Side-chain replacements in an antibody Fv modelled against a Fluviicola SRPBCC family protein

The starting design was an Fv whose heavy chain (HC) lay across a hydrophobic helical surface and neighbouring strands of a Fluviicola SRPBCC family protein, with the light chain (LC) mainly against an adjacent loop. All structures and binding outcomes here were computed, and none was measured.

Target sequence: MLLKTDSSPVNAPAQKVFEFLSDAANIEQLLPKDKISDFQSDEKGCSFKAQGGIVIPLIYSMKEPNTKIVMESGEKAPFSYTLSIILKETGSTCEGHLEFEAQINMFMKMMVEKPLTNLFGVMTKNLQKQFE

Starting Fv: VH: EVQLLESGGGLVQPGGSLRLSCAASGFPFDFFRMSWVRQAPGKGLEWVSAIDGGDGSTYYADSVKGRFTISRDNSKNTLYLQMNSLRAEDTAVYYCARHGFLLGDAFQLWGRGTLVTVSS VL: QSVLTQPPSVSAAPGQKVTISCSGSSSNGDDYIVSWYQQLPGTAPKLLIYDNDERPSGIPDRFSGSKSGTSATLGITGLQTGDEADYYCGTSDIKTDKSVFGGGTKLTVL

Predicted starting complex, target first:
Amino acid sequence: MLLKTDSSPVNAPAQKVFEFLSDAANIEQLLPKDKISDFQSDEKGCSFKAQGGIVIPLIYSMKEPNTKIVMESGEKAPFSYTLSIILKETGSTCEGHLEFEAQINMFMKMMVEKPLTNLFGVMTKNLQKQFE
Amino acid sequence: EVQLLESGGGLVQPGGSLRLSCAASGFPFDFFRMSWVRQAPGKGLEWVSAIDGGDGSTYYADSVKGRFTISRDNSKNTLYLQMNSLRAEDTAVYYCARHGFLLGDAFQLWGRGTLVTVSS
Amino acid sequence: QSVLTQPPSVSAAPGQKVTISCSGSSSNGDDYIVSWYQQLPGTAPKLLIYDNDERPSGIPDRFSGSKSGTSATLGITGLQTGDEADYYCGTSDIKTDKSVFGGGTKLTVL
Repeated sequence: MLLKTDSSPVNAPAQKVFEFLSDAANIEQLLPKDKISDFQSDEKGCSFKAQGGIVIPLIYSMKEPNTKIVMESGEKAPFSYTLSIILKETGSTCEGHLEFEAQINMFMKMMVEKPLTNLFGVMTKNLQKQFE
Repeated sequence: EVQLLESGGGLVQPGGSLRLSCAASGFPFDFFRMSWVRQAPGKGLEWVSAIDGGDGSTYYADSVKGRFTISRDNSKNTLYLQMNSLRAEDTAVYYCARHGFLLGDAFQLWGRGTLVTVSS
Repeated sequence: QSVLTQPPSVSAAPGQKVTISCSGSSSNGDDYIVSWYQQLPGTAPKLLIYDNDERPSGIPDRFSGSKSGTSATLGITGLQTGDEADYYCGTSDIKTDKSVFGGGTKLTVL
């Protein structure tokens, strides 16, 4: 399964947005407060409990300066996935979008696709708000 | 077919114990938070207890805390409710419910219920 | 502790519109997420609305939800005799993971 958000303008240089996203503690600011709990972070990444009781880890696996951050599910997640945050410089500001890829069967895809699409929409919107 | 099927209800005396079971089928059971919700005759819905997917954390309504224990066996796709020190006010139809993933913690799927009667 | 308040009953004729209110207490703040359930006589509840205003697949668009502040509303247009049921609002406290339902509203179709 592959989910890709629309690109959204962020009113900051890609370098500043990349530095913000490279600190896992800051990922909390992107998450919908009414749908998550138990946020934890360290140098390796973060985790939080999604509403409905599922713990979702996001572990940094690749950081391409000012361009791309990839986070992975790790070994303990309910299924394997990656979340990529992609930045494109557009002069003095940038654009950002999210790409989510998971190895799941059709039944699980039907259960999670819409909720995850909504979550990533919220995350993109909150990223924009961080740099207003 | 996606369904939840409760069993184990019946007549029990005050102070007694009863164990309810809920058989789940047609979905990946261990992924989802599960709840018990009860409804006394002629009354509204009352949430009783929940257990998380993943880490298995448990939550209880104040009215049942210390008397009821929720558990799950993911290898059998089964949810349980152990009810001890039963009281007349515990008389209700007990529903098994599955929460939706990131759906505002809504109760997306419901079983048909099992009746528990606590009476002398 | 959260409390959800609903009117005990509402009624309307077939083809009309009806609304059912759900008011939250401010004990844990005003920004709670509401779900709505239909319970037909002798049956288990069924999810009608989640996330304040979203319909699950298979729920007709004559059912709608909205929320403003601590007040939520379920709307039913084109009322049918088969809509005669009990309706519950529900919410969960994300900090404690405890759920609560409103007292229920009996809809009578006259």

Numbering is sequential along each chain. Binder residues are marked HC or LC; unmarked residues belong to the target. Each variant was made from, and compared with, the best design so far, called the template.

1. HC Y59H replaced a CDR-H2 tyrosine that hydrogen-bonded to Lys49. The replacement was predicted to be tolerated, leaving the template unchanged. HC His59 made no steady contact, so the bond appeared dispensable, perhaps because HC Asp52 and HC Asp55 also engaged that lysine.

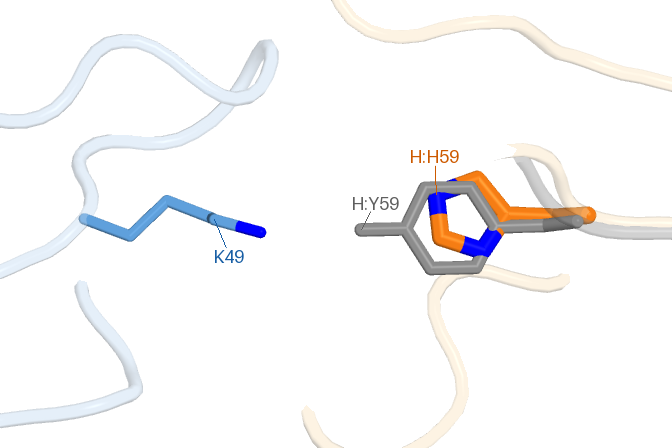
HC Y59H near Lys49, with the old side chain gray, the new one orange and target residues blue. Dashes in these pictures mark polar contacts in a single prediction; the text counts only contacts that most of the models share.

2. In HC F27V + HC F31V + LC I94S, the original residues touched, respectively, Phe107; Ile54, Pro78, Phe79, Met108 and Val112; and Lys35, Ile36 and Gln51. Predicted affinity fell. HC Val31 retained only Ile54 and Pro78, and the other two positions lost contact. Reduced hydrophobic burial was the likely cause, although no single replacement could be blamed.

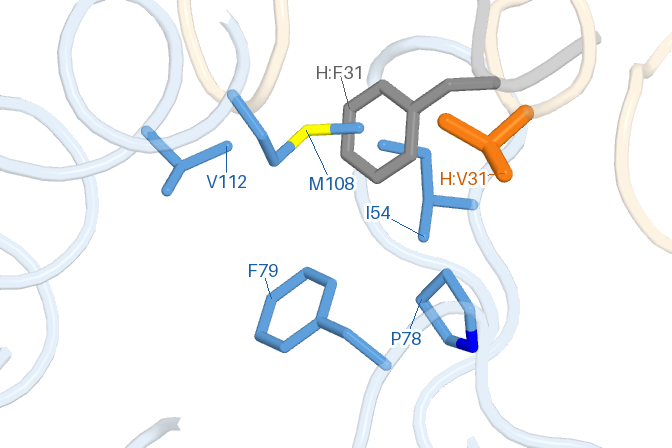
HC F31V with Ile54, Pro78, Phe79, Met108 and Val112.

3. HC D105T altered a CDR-H3 aspartate that lay against Gln51 and hydrogen-bonded to it through the backbone. The calculation strongly disfavored it. Threonine only grazed Gln51, and HC Gly104 also lost its bond to that residue. Branching close to the backbone may have distorted the loop.

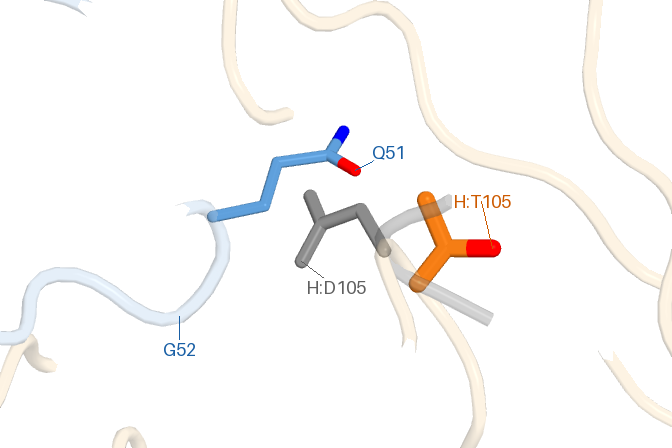
HC D105T beside Gln51 and Gly52.

4. HC T58I changed a CDR-H2 residue with no steady target contact. It was predicted to be harmless but brought no gain and was not retained. Isoleucine likewise stayed clear of the target.

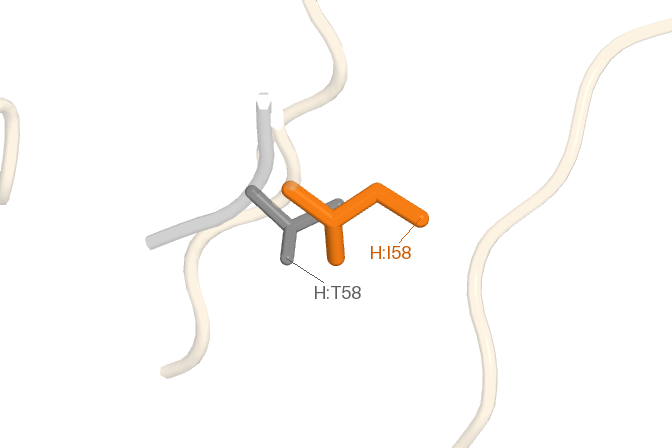
HC T58I, with no target residue close enough to be drawn.

5. HC G53P replaced a CDR-H2 glycine that brushed Gly52, Gly53 and Ile54. The calculation favored this variant, which became the template. Proline rested on Gly53 and Ile54, and LC Asp97 gained a salt bridge to Lys49, although HC Phe31 lost some contacts. The compact ring probably fitted the exposed target backbone while stiffening its own loop.

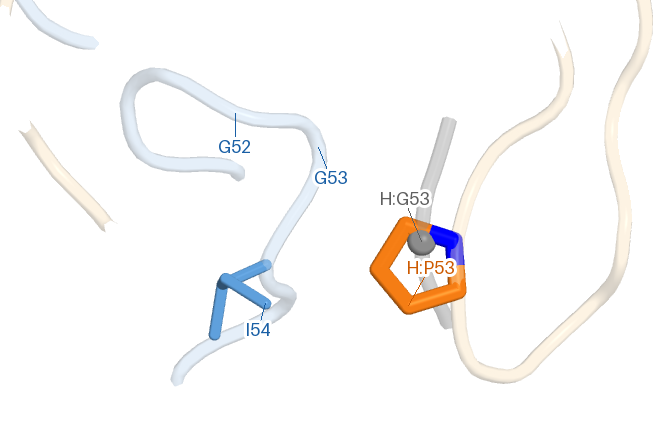
HC G53P against Gly52, Gly53 and Ile54.

6. HC P53N exchanged that proline, seated on Gly53 and Ile54, for asparagine. Predicted affinity fell sharply. Only the Ile54 contact remained, and a flexible polar residue presumably supplied neither the fit nor the restraint of the ring.

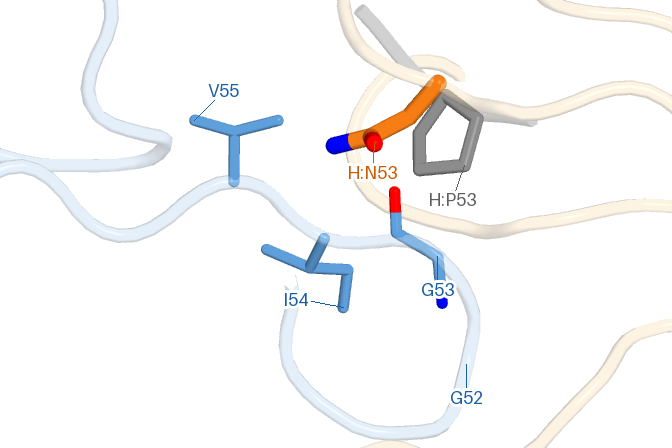
HC P53N with target residues Gly52 through Val55.

7. HC L102T replaced a CDR-H3 leucine lying on helical Pro115 and Leu116. This was predicted to be very damaging. Threonine left both and scarcely reached Gln51, while LC contacts with Asp34 and Lys35 were lost. A short polar side chain seemed unable to anchor the loop on this nonpolar surface.

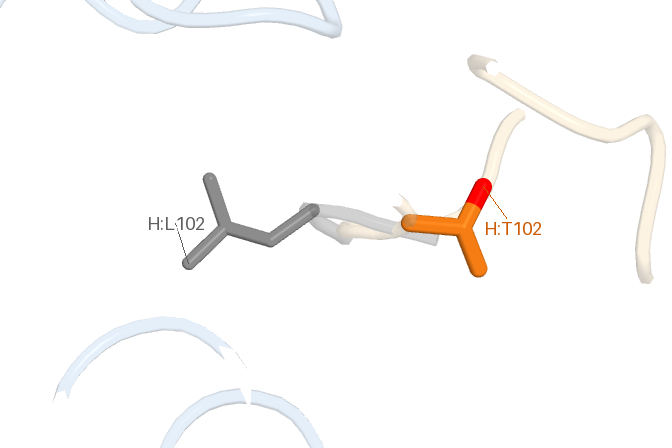
HC L102T, with the old binder laid onto the new pose and no target residue near enough to draw.

8. HC D105T + HC Q108D changed CDR-H3 residues that lightly touched Gln51 and Gly52, and Met111, respectively. The pair was expected to reduce affinity greatly. HC Thr105 lay against Gln51, HC Asp108 made no steady contact, and the LC Asp97 bridge to Lys49 disappeared. Given variant 3, the threonine alone might have accounted for the loss.

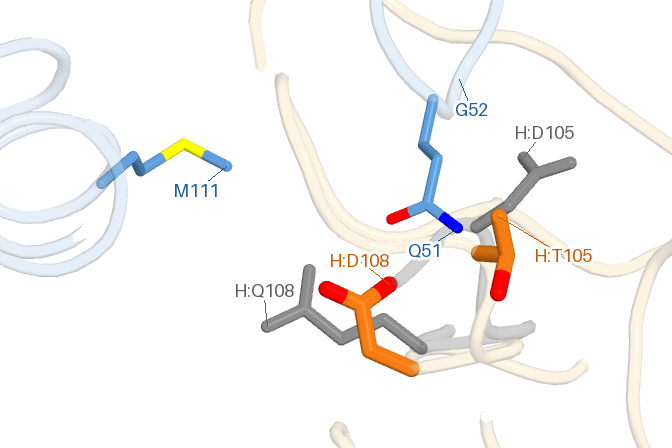
HC D105T + HC Q108D with Gln51, Gly52 and Met111.

9. HC D105N converted the same aspartate, at the edge of Gln51 and Gly52, to its amide. Predicted affinity was essentially unchanged, and the template stood. Asparagine hydrogen-bonded to the Gly52 backbone. Together with the threonine variants, this suggested that shape mattered more than charge here.

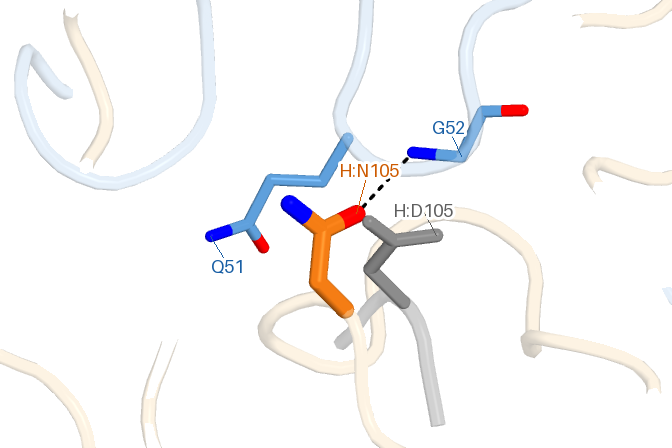
HC D105N beside Gln51 and Gly52.

10. HC F32M + HC F101P replaced two aromatics, the first on Met111 and the second on Ile54, Met108 and Val112. The combination was predicted to be tolerated, though it was not adopted. Both new residues contacted Met111, and HC Leu102 gained a backbone hydrogen bond with Gln51, possibly offsetting the lost packing.

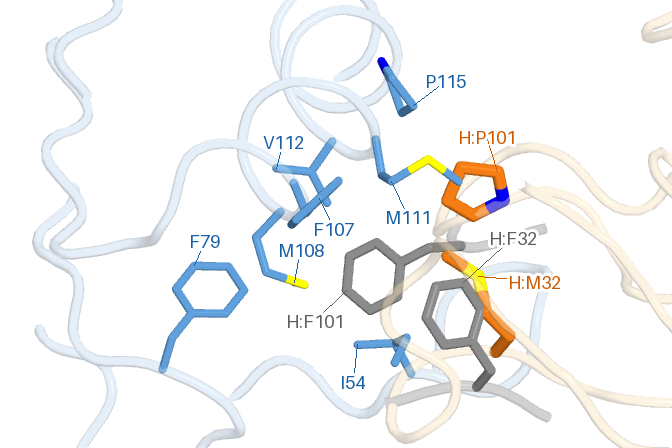
HC F32M + HC F101P near Ile54, Met108, Met111 and Val112.

11. HC P53F + HC L103I changed the proline on Gly53 and Ile54 and a CDR-H3 leucine without steady contact. The variant was predicted to be very harmful. HC Phe53 only skimmed Gly53, and HC Ile103 hardly met Pro115. Loss of the proline was the likelier cause in view of variant 6, but was not isolated.

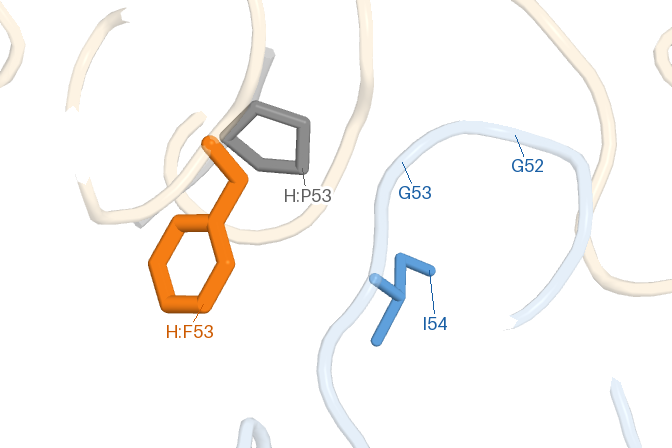
HC P53F with Gly52, Gly53 and Ile54.

12. HC F31L + HC L103F replaced a phenylalanine on Pro78 and Met108 and the same unengaged leucine. The calculation showed no clear preference, so the template was kept. HC Leu31 held only Met108, whereas HC Phe103 reached Lys35, Ala50 and Leu119. A gain at one site may have cancelled a loss at the other.

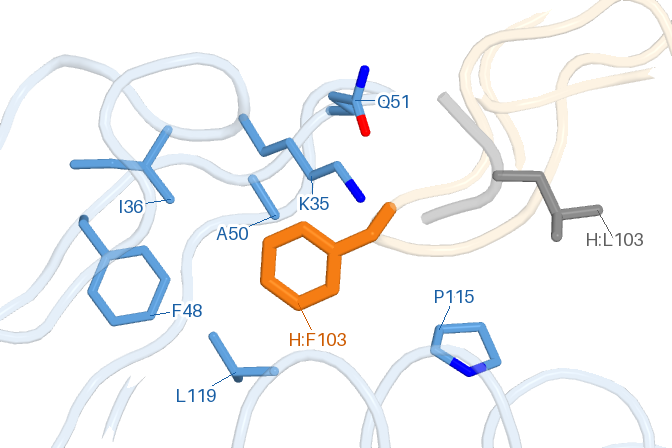
HC L103F near Lys35, Ala50 and Leu119, with the old binder laid onto the new pose.

13. LC I33D + LC I94V altered isoleucines that contacted Asp34 and Lys35, and Lys35, Ile36 and Gln51, respectively. These replacements were disfavored by the calculation. LC Asp33 formed a salt bridge with Lys35, but LC Asp51 lost its own, and LC Val94 touched only Asp34 and Lys35. The new bridge seemingly just displaced an existing one while nonpolar packing shrank.

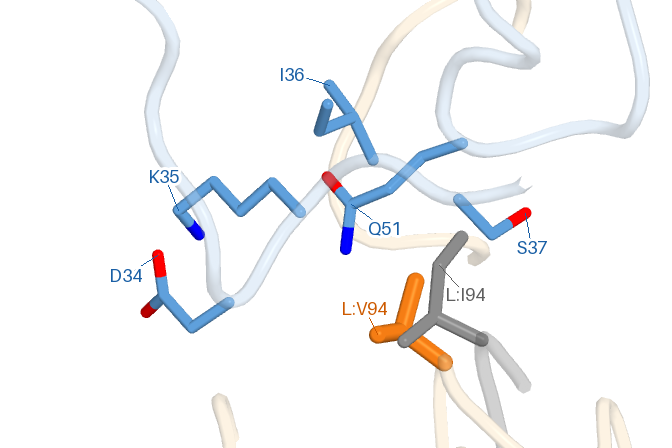
LC I94V with Asp34, Lys35, Ile36 and Gln51.

14. HC G54F + HC L103F placed aromatics at CDR-H2 and CDR-H3 positions that lacked steady contact. Predicted affinity rose, and both were carried forward. HC Phe54 covered Ile54 and Pro78, while HC Phe103 lay among Lys35, Ile36, Ala50, Pro115 and Leu119. The rings probably buried additional hydrophobic surface, although neither was tested alone.

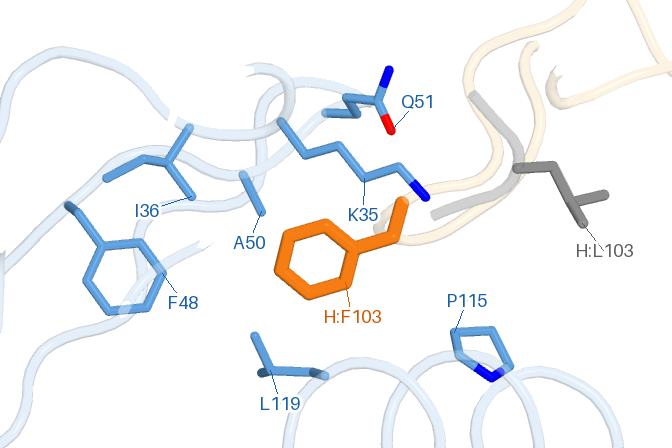
HC L103F among Lys35, Ile36, Ala50, Pro115 and Leu119, with the old binder laid onto the new pose.

15. HC R33N replaced a CDR-H1 arginine that rested on Gly52, near the like charge of Lys49. It was predicted to be severely damaging. Asparagine hydrogen-bonded to the Gly52 backbone, but HC Pro53 lost Gly53 and Ile54. The long arginine may have supported the neighbouring loop, outweighing any repulsion.

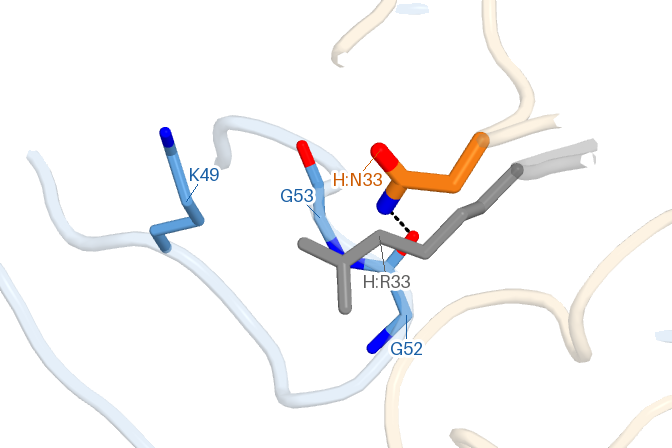
HC R33N with Lys49, Gly52 and Gly53.

16. HC D52N + LC Y50Q + LC D97E changed two aspartates salt-bridged to Lys49 and a framework tyrosine that grazed Lys114. Predicted affinity dropped steeply. Both bridges were lost, LC Gln50 made no steady contact, and HC Pro53 again left its site. Weaker charge pairing with Lys49 was a plausible cause, but the individual effects were unresolved.

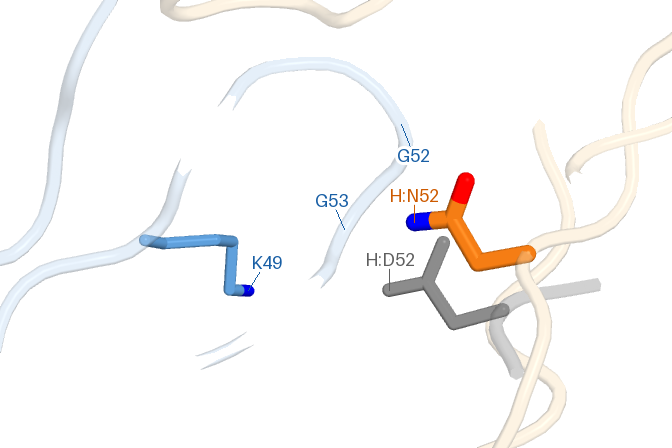
HC D52N with Lys49, Gly52 and Gly53.

17. HC A106G + LC D31G + LC D97G replaced an alanine with no steady contact, an aspartate just touching Asp34, and an aspartate bridged to Lys49. The set was predicted to be advantageous and became the template. None of the glycines made steady contact, but HC Arg33 gained a hydrogen bond to the Gln51 backbone and no longer crowded Lys49. Relief of repulsion near Asp34 or easier loop movement may have contributed. The LC Asp97 bridge thus appeared dispensable, pointing tentatively to HC D52N in variant 16.

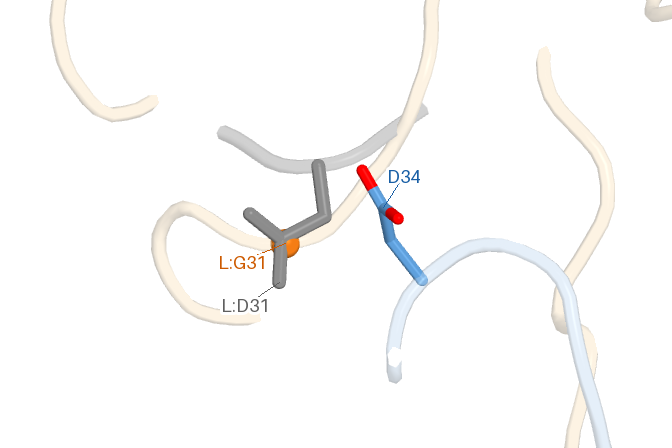
LC D31G near Asp34.

Variant 17 was the best design overall and was strongly favored by the calculation over the start, with a confidently modelled interface. It carried HC G53P + HC G54F + HC L103F + HC A106G + LC D31G + LC D97G.

Final Fv: VH: EVQLLESGGGLVQPGGSLRLSCAASGFPFDFFRMSWVRQAPGKGLEWVSAIDPFDGSTYYADSVKGRFTISRDNSKNTLYLQMNSLRAEDTAVYYCARHGFLFGDGFQLWGRGTLVTVSS VL: QSVLTQPPSVSAAPGQKVTISCSGSSSNGDGYIVSWYQQLPGTAPKLLIYDNDERPSGIPDRFSGSKSGTSATLGITGLQTGDEADYYCGTSDIKTGKSVFGGGTKLTVL

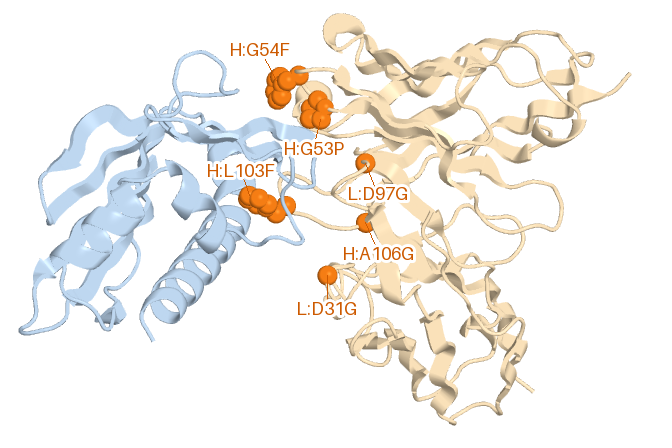
The final complex, with the target pale blue, the binder pale orange and side chains differing from the start as orange spheres.

Overall, the predictions favored broad hydrophobic coverage with a few well-placed polar partners. Proline at HC 53, against Gly53 and Ile54, and leucine at HC 102 had the clearest individual support. Phenylalanines at HC 54 and HC 103 were favored together, the former on Ile54 and Pro78 and the latter among Lys35, Phe48, Ala50 and Leu119. Nonpolar residues at HC 28, 31, 32 and 101 covered helical Phe107, Met108, Met111 and Val112, with some latitude in their identity.

Around Gln51 and Gly52, the predictions favored arginine at HC 33 and aspartate or asparagine at HC 105. The final design paired HC Asp52 and HC Asp55 with Lys49 and LC Asp51 with Lys35, kept isoleucines at LC 33 and 94 against the target loop, and needed no acid at LC 31 or 97. The calculation argued against threonine at HC 102 or 105, asparagine at HC 33 and giving up HC Pro53. On the weaker evidence of combined replacements, it also argued against neutralizing HC Asp52 or trimming several hydrophobic contacts at once.